# Shaping a minibinder against ADP-ribose pyrophosphatase

The target was ADP-ribose pyrophosphatase from Priestia, and the starting design was a 94-residue helical minibinder.

Target sequence: MERYVEQMRKKIGASSLFVPSAMIIVVNEENKVLLLHRKDTETWGLPSGAMELGETFEEAAARQLKEETGLTAHKLQFMDILSGEDYYFKYPNGDEVYNIISVFLAIDPYGSLQCNFKEAKKLSFFSQDNLPPLEKRTSKVLLKVGATILE

Starting design: GEEEKEEVKEEAEEFKIAIDLRLILVRARLKRRRRKGDDDGGDDADLKEDEEELEYLKRKAREFDRIFDEAEESGDYSKLKDFLRRLRRRRRRR

Co-folded model of the target and the binder:
Amino acid sequence: MERYVEQMRKKIGASSLFVPSAMIIVVNEENKVLLLHRKDTETWGLPSGAMELGETFEEAAARQLKEETGLTAHKLQFMDILSGEDYYFKYPNGDEVYNIISVFLAIDPYGSLQCNFKEAKKLSFFSQDNLPPLEKRTSKVLLKVGATILE
Amino acid sequence: GEEEKEEVKEEAEEFKIAIDLRLILVRARLKRRRRKGDDDGGDDADLKEDEEELEYLKRKAREFDRIFDEAEESGDYSKLKDFLRRLRRRRRRR
């Protein structure tokens, strides 16, 4: 029942933890990207979250997309997997993570948008030309995902 | 000074994110159109436009990456600043 990261924090405290994660890009037909205003950082970021024990990256992505936005994707297209020093983060409570982020594009998403107010203040679509200030990990992911397309 | 260099880097990153999101959208749209297209060729003009836009965006993204990497390696951001200025003057999209 308890989430994996919560279990690990009980064992290791704030020490650095590798956290496999999924991050999901949702773009609508108006060329707008779905972002959440997160309570913990008070910045905008992509739908995302930690993988739970036993999940594939795709299963984690589908779960996080549904939990945070209410949406389901017809297909989750794998974009990239990102790791390293750029994906270090220290939370305000002192917890340290090195994320290992699988990035997916949601293909033909459907459902009604529902913000999960336990984790976020607001869900909105933004034009790529007028993005709000982005959470650091979201910015770094978005800077890198174009490389897969440039092949 | 250092503050001006950070402003140029932030602007460059915002531009690159916008390009990357546009690349993602155009590629996804192209794949959907190819999947839905039939053999009669009824939507060939739309496919050609998407293919041309994709190639344009790829060229700009590659040029950006080269100029950005050069700026980071040398510490001289003047070329990056000029590149961004030129792109603003020539963009048909906001």
């Amino acid at each position: 029942m308890e989430r994996y990261v919560e279990q690990m924090r009980k064992k290791i405290g704030a020490s650095s933890l590798f956290v496999p994660s999924a991050m999901i890009i949702v773009v609508n037909e108006e060329n707008k990207v779905l972002l959440l205003h997160r309570k913990d950082t008070e910045t905008w970021g992509l739908p995302s979250g930690a993988m739970e024990l036993g999940e594939t990256f795709e299963e984690a992505a589908a779960r996080q997309l549904k939990e945070e936005t209410g949406l389901t994707a017809h297909k989750l297209q794998f974009m990239d997997i990102l790791s390293g020093e750029d994906y270090y983060f220290k939370y305000p409570n002192g917890d340290e993570v090195y994320n290992i982020i699988s990035v997916f594009l949601a293909i033909d998403p459907y459902g009604s948008l529902q913000c999960n107010f336990k984790e976020a203040k607001k869900l909105s679509f933004f034009s790529q030309d007028n993005l709000p200030p982005l959470e650091k990990r979201t910015s770094k992911v978005l800077l890198k995902v174009g490389a897969t397309i440039l092949e | 000074g250092e503050e001006e260099k950070e402003e140029v880097k932030e602007e460059a990153e915002e531009f690159k994110i916008a390009i990357d999101l546009r690349l993602i959208l155009v590629r996804a749209r192209l794949k959907r159109r190819r999947r839905k297209g039939d053999d009669d060729g009824g939507d060939d003009a739309d496919l050609k436009e998407d293919e041309e836009e994709l190639e344009y965006l790829k060229r700009k993204a590659r040029e950006f990456d080269r100029i950005f990497d050069e700026a980071e390696e040398s510490g001289d951001y003047s070329k990056l600043k000029d590149f961004l200025r030129r792109l603003r003057r020539r963009r048909r999209r906001r």

The binder's first helix lay along the target's helical stretch from Ser139 to Leu150 and reached strand residues Val27, Val33 and Leu105. Its second helix rested on target Ile149 and Leu150, and its third reached loop residue Asp129. All structures and binding outcomes here were computed, and none was measured in an experiment.

Each candidate carried binder mutations made on the current lead, initially the starting design, and was compared with it.

## 1. Ile17Leu

Ile17, in the first helix, sat against target Ser139, Leu142 and Leu143. With leucine there, predicted affinity fell, and the mutation was dropped.

Leu17 reached target Leu131 and Leu134 but left Ser139, while binder Leu21 lost target Leu142. Branching farther from the backbone may have unsettled the surrounding packing.

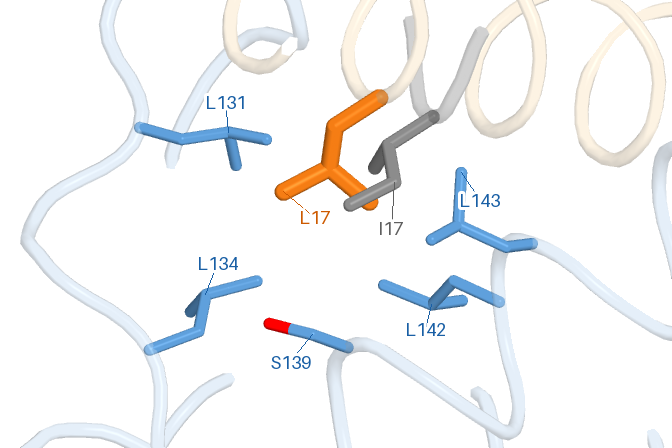
Binder Ile17Leu near target Ser139, Leu142 and Leu143, with the old side chain gray, the new one orange and target residues blue. These views use one predicted model apiece and draw its polar contacts as dashes; the discussion ignores those that don't recur across predictions.

## 2. Ala18Asn and Arg62Lys

Ala18 touched target Gln128, while Arg62, in the second helix, lay against target Leu150 and hydrogen-bonded to its backbone. This pair was predicted to bind worse and was discarded.

Asn18 formed hydrogen bonds with target Asp129 and the Gln128 backbone, but the shorter Lys62 made no lasting contact. Losing Leu150 may have outweighed the gains.

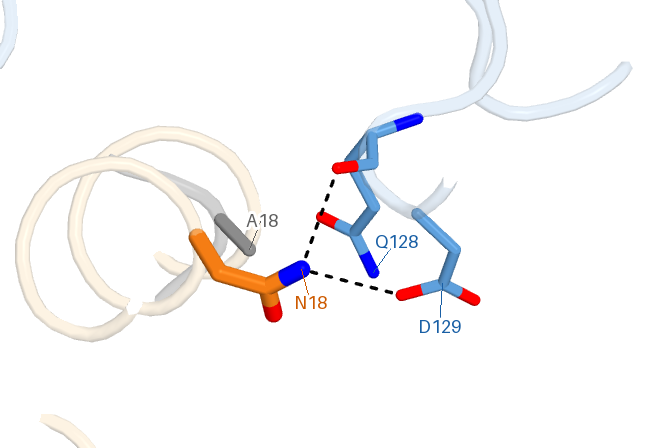
Binder Ala18Asn beside target Gln128 and Asp129.

## 3. Leu23Met

Leu23, in the first helix, leaned on target Ile149. The modelled interface improved with methionine, and this candidate became the current lead.

Met23 kept Ile149 and added target Gly146 and Leu150. Its longer, flexible side chain probably covered more of this nonpolar patch.

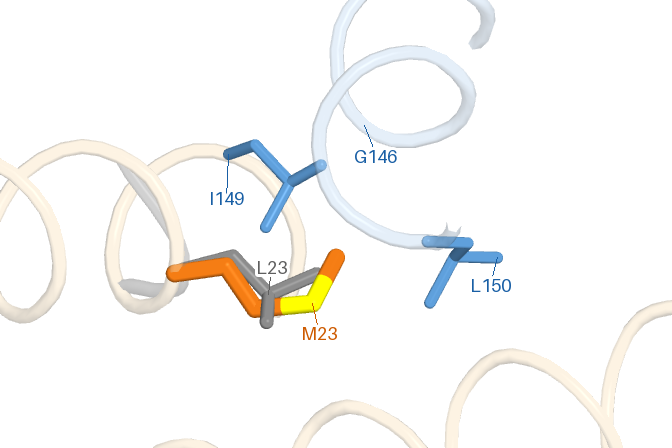
Binder Leu23Met with target Gly146, Ile149 and Leu150.

## 4. Arg91Met

Arg91, in the third helix, formed a salt bridge with target Asp129. Methionine was predicted to be tolerated, with no gain to carry forward.

Met91 had no persistent partner, suggesting that the bridge contributed little.

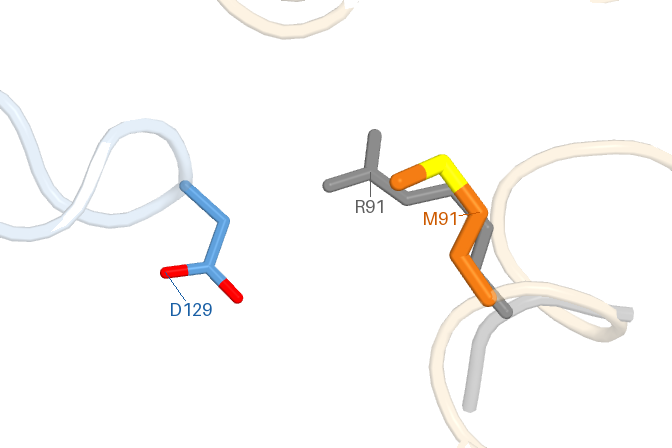
Binder Arg91Met near target Asp129.

## 5. Leu25Ser and Lys58Trp

Leu25 nestled against target Val27 and Asn31, and Lys58 lay across target Ile149 and Leu150. Computed binding went down, so neither mutation was kept.

Ser25 hydrogen-bonded to target Gln128 but gave up Val27, and Trp58 lost Ile149. Binder Ala61 and Arg62 also came away from Leu150. Either lost nonpolar cover or crowding by tryptophan could be responsible.

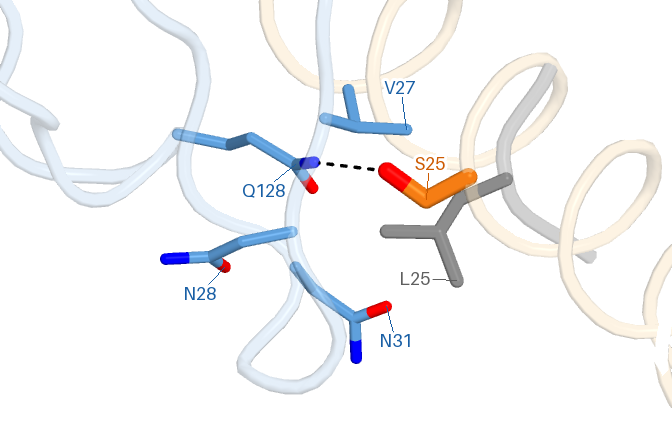
Binder Leu25Ser among target Val27, Asn31 and Gln128.

## 6. Ile17Arg, Ala28Val and Lys58Glu

Ile17 met target Ser139, Leu142 and Leu143, Ala28 grazed target Leu105, and Lys58 covered target Ile149 and Leu150. Predicted affinity fell sharply, and the lead stood.

The binder could no longer be placed reliably. A charge among the target's leucines is a plausible cause, though the other mutations may share the blame.

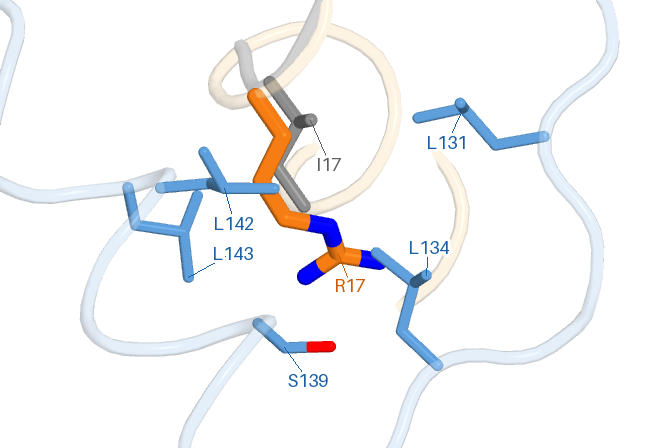
Binder Ile17Arg, drawn on the lead's pose, near target Leu131, Leu142 and Leu143.

## 7. Glu13Lys, Leu25Gln and Ala61Ser

Glu13 touched target Leu143, Leu25 met target Val27 and Asn31, and Ala61 rested on target Leu150. The combination was predicted to be severely damaging and was set aside.

No dependable binding position emerged. Polar replacements facing Val27 and Leu150 may have been costly, but their effects were not separated.

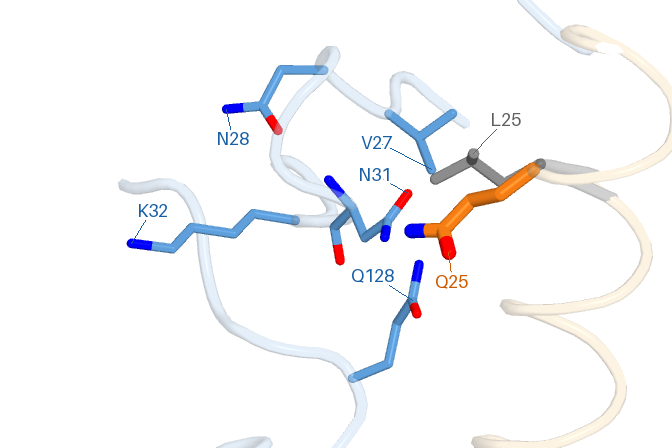
Binder Leu25Gln, drawn on the lead's pose, beside target Val27, Asn31 and Gln128.

## 8. Lys31Tyr

Binder Lys31, farther along the first helix, only brushed target Gln77. Computed binding held steady with tyrosine, and the lead was retained.

Tyr31 settled against target Ile107, and binder Arg32 reached target Asp108. These contacts may have been too peripheral to matter.

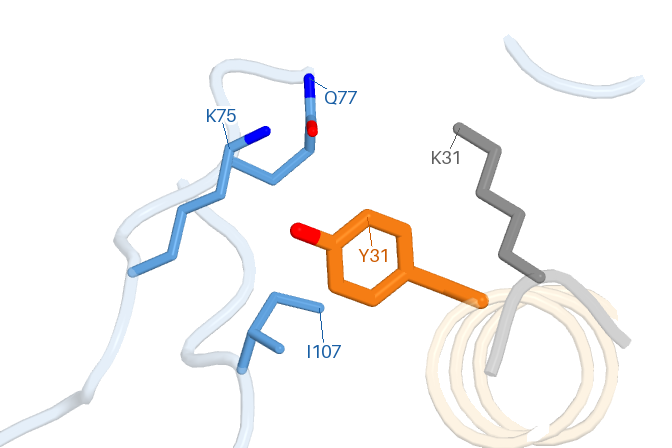
Binder Lys31Tyr with target Lys75, Gln77 and Ile107.

## 9. Leu21Gly, Met23Trp and Leu25His

Leu21 contacted target Val33, Gln128 and Leu142; Met23, target Gly146, Ile149 and Leu150; and Leu25, target Val27 and Asn31. The candidate was predicted to bind far worse and went no further.

Its placement became uncertain. Glycine removes a side chain and tends to weaken helices, tryptophan adds bulk, and histidine adds polarity, so any could have contributed.

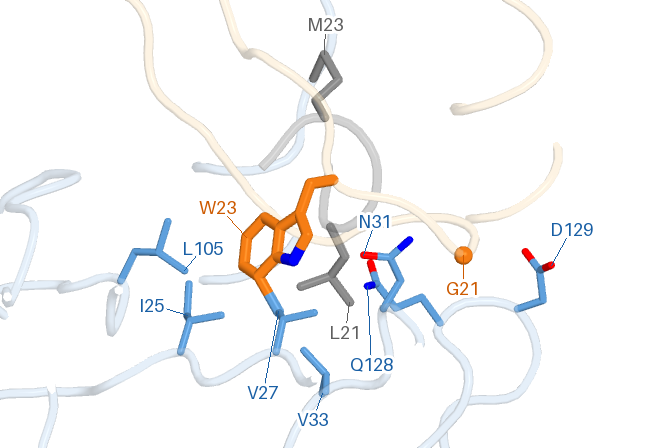
Binder Met23Trp and Leu21Gly, with target Val27, Val33, Leu105 and Gln128.

## 10. Lys31Arg

Binder Lys31 still barely reached target Gln77. Arginine left predicted affinity essentially unchanged, so the lead kept lysine.

Arg31 hydrogen-bonded to Gln77, perhaps doing little more for it than water would.

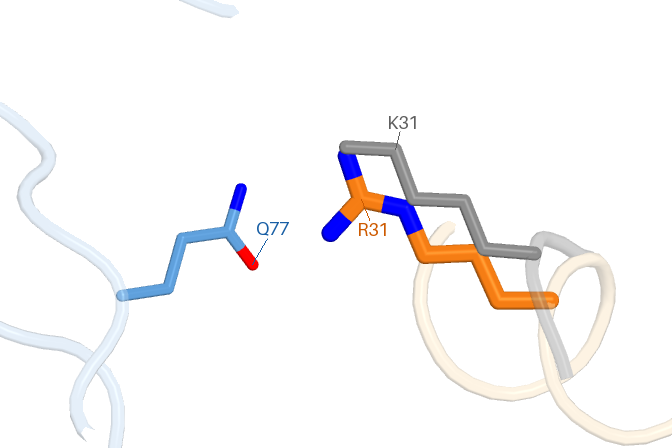
Binder Lys31Arg beside target Gln77.

## 11. Asp20Tyr and Lys31Arg

Asp20, in the first helix, sat over target Gly146, and Lys31 skimmed target Gln77. Computed binding went up, and both mutations entered the current lead.

Tyr20 spread across target Leu143, Gly146, Ala147 and Leu150, while Arg31 hardly engaged Gln77. Because Lys31Arg alone had been neutral, tyrosine probably supplied the gain. Glycine and alanine leave a shallow nonpolar surface that suits a flat ring.

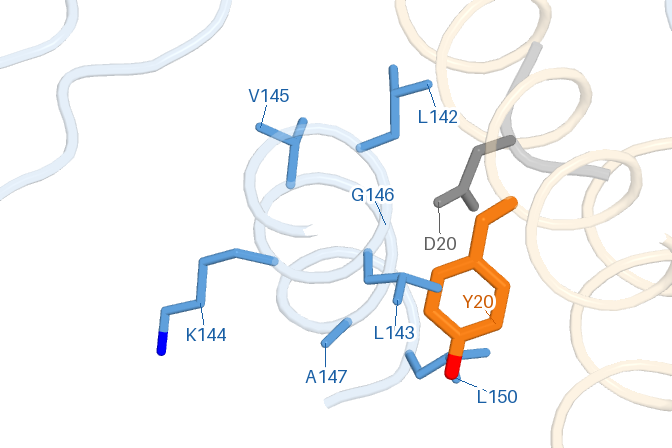
Binder Asp20Tyr with target Leu143, Gly146, Ala147 and Leu150.

## 12. Val8Ile, Arg22Glu and Asp46Leu

Val8 and Asp46 had no regular target partners, and Arg22 lightly touched target Asn31 and Gln128. The modelled interface was about as good as before, and the lead stayed.

Glu22 leaned on Gln128, while Ile8 and Leu46 remained off the interface, which probably limited their influence.

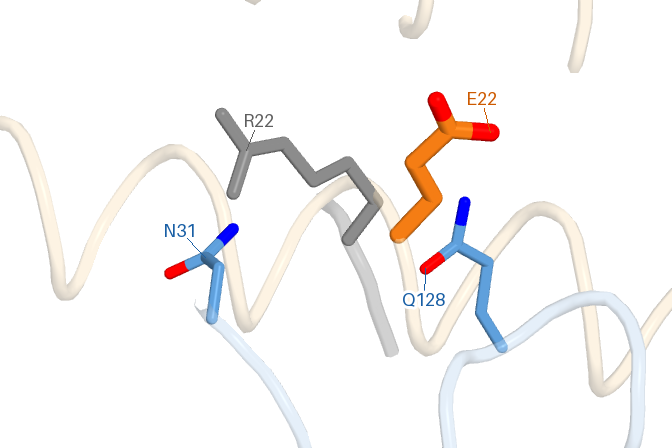
Binder Arg22Glu near target Asn31 and Gln128.

## 13. Arg22Glu and Arg62Tyr

Arg22 grazed target Asn31 and Gln128, and Arg62 held target Leu150 through packing and a backbone hydrogen bond. The modelled interface deteriorated, and the pair was dropped.

Glu22 hydrogen-bonded to Gln128 and Tyr62 preserved the Leu150 interactions, so their own contacts do not explain the decline. Packing did slip elsewhere: binder Met23 left target Gly146, and binder Ile24 left target Leu142.

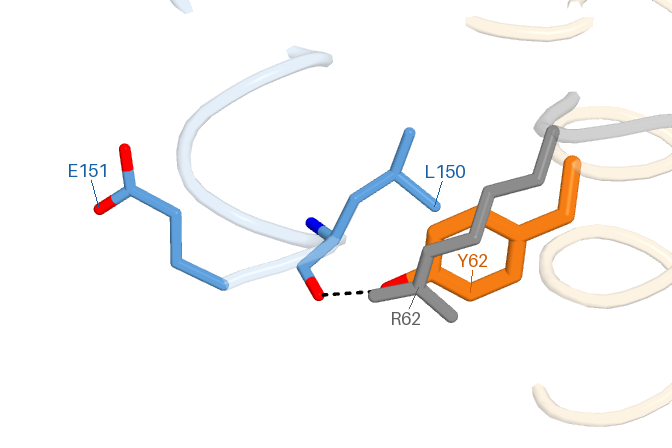
Binder Arg62Tyr beside target Leu150 and Glu151.

## 14. Arg22Glu, Leu25Ile and Arg91Ala

Arg22 skirted target Asn31 and Gln128, Leu25 now contacted target Val27 and Leu105, and Arg91 was bonded to target Asp129. These mutations were predicted to be tolerated, without displacing the lead.

Glu22 met Gln128, and Ala91 touched Asp129 without a salt bridge. Ile25 lost Leu105 but kept Val27, which may be the more useful nonpolar contact.

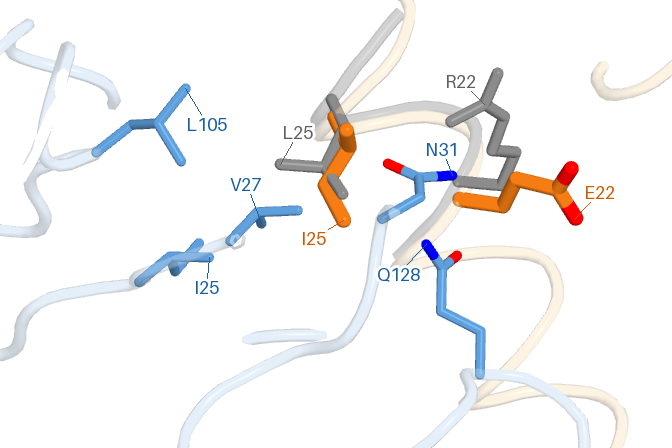
Binder Leu25Ile and Arg22Glu with target Val27, Leu105 and Gln128.

## 15. Ile17Val, Arg22Glu and Tyr56Arg

Ile17 now rested only on target Leu143, Arg22 brushed target Asn31 and Gln128, and Tyr56, in the second helix, had no stable target contact. The set was predicted to be advantageous and became the current lead.

Val17 reached both Leu142 and Leu143, Glu22 hydrogen-bonded to Gln128, and Arg56 stayed clear of the target. Compact valine may fit more neatly, but no mutation was isolated, and earlier candidates carrying Glu22 had shown no predicted gain.

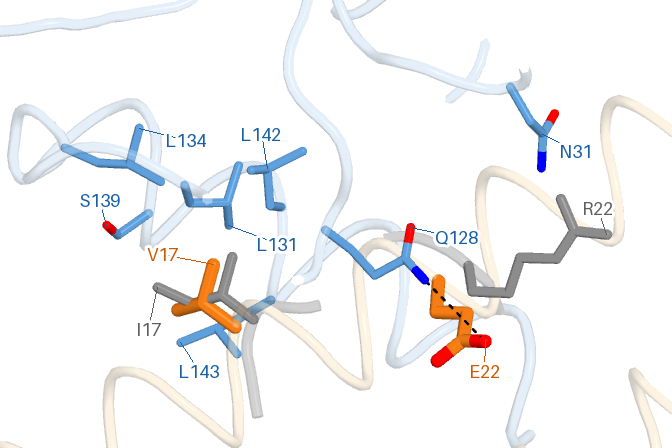
Binder Ile17Val and Arg22Glu with target Gln128, Leu142 and Leu143.

## 16. Ile24Thr and Ala61Pro

Ile24 was seated among target Leu142, Val145, Gly146 and Ile149, and Ala61 touched target Leu150. Computed binding went down steeply, leaving the lead in place.

Thr24 made only glancing contacts. Pro61 kept Leu150, but binder Arg62 lost its packing there. A smaller polar residue probably underfilled the nonpolar site, and proline may have distorted the second helix.

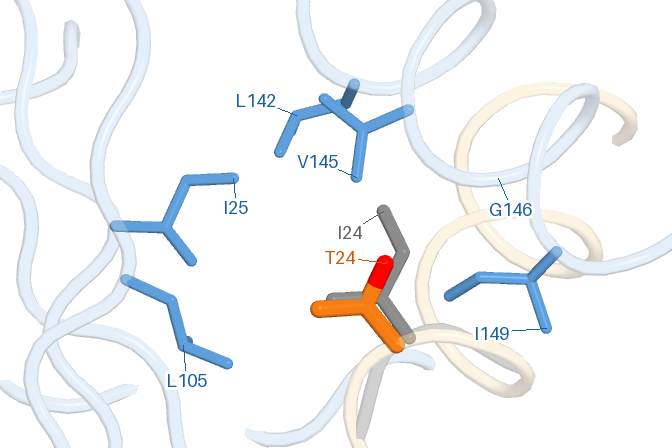
Binder Ile24Thr among target Leu142, Val145, Gly146 and Ile149.

## 17. Tyr20Arg, Arg32Lys and Arg91Ala

Tyr20 covered target Leu143, Gly146, Ala147 and Leu150, Arg32 barely met target Asp108, and Arg91 hydrogen-bonded to the target's Asp129 backbone. Predicted affinity fell, and the mutations were not kept.

Arg20 hydrogen-bonded to the Leu143 backbone but lost Leu150. Lys32 formed a salt bridge with Asp108, and Ala91 detached. Since replacing Arg91 had been tolerated before, losing the aromatic ring is the likelier cause.

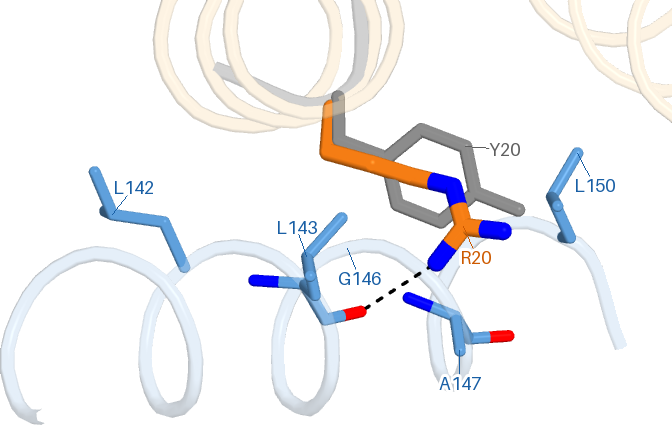
Binder Tyr20Arg with target Leu143, Gly146, Ala147 and Leu150.

## What the predictions favor

Candidate 15 was the best overall, with a confidently modelled interface, and was predicted to bind far better than the start. It carried Ile17Val, Asp20Tyr, Arg22Glu, Leu23Met, Lys31Arg and Tyr56Arg.

Final design: GEEEKEEVKEEAEEFKVAIYLEMILVRARLRRRRRKGDDDGGDDADLKEDEEELERLKRKAREFDRIFDEAEESGDYSKLKDFLRRLRRRRRRR

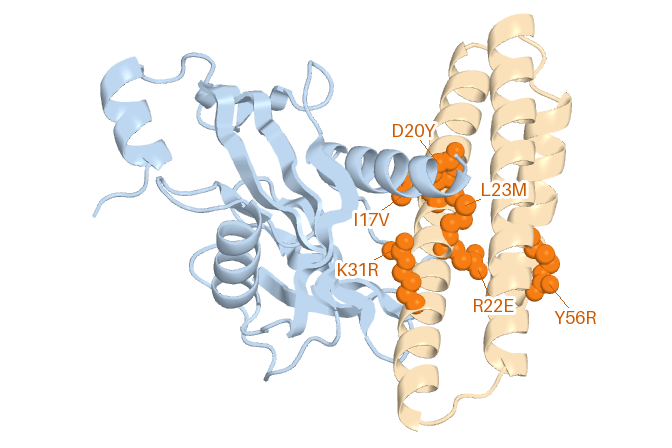
The final complex, with the target pale blue, the binder pale orange and side chains that differ from the start as orange spheres.

The predictions favor close nonpolar coverage of the target helix from Leu142 to Leu150. On the binder, that means valine or isoleucine at 17, an aromatic ring at 20, flexible methionine at 23 and isoleucine at 24. Leu21 and a leucine or isoleucine at 25 extend the coverage to the target's strands. Lys58, Ala61 and Arg62 appear worth keeping around target Leu150, whereas binder positions 31 and 91 are permissive.

The predictions disfavor leucine at 17. They also argue against polar or charged replacements in the nonpolar patch, and glycine or proline in the contacting helices, though that evidence came from combined mutations. Extra hydrogen bonds and salt bridges at the rim did not appear to make up for lost packing.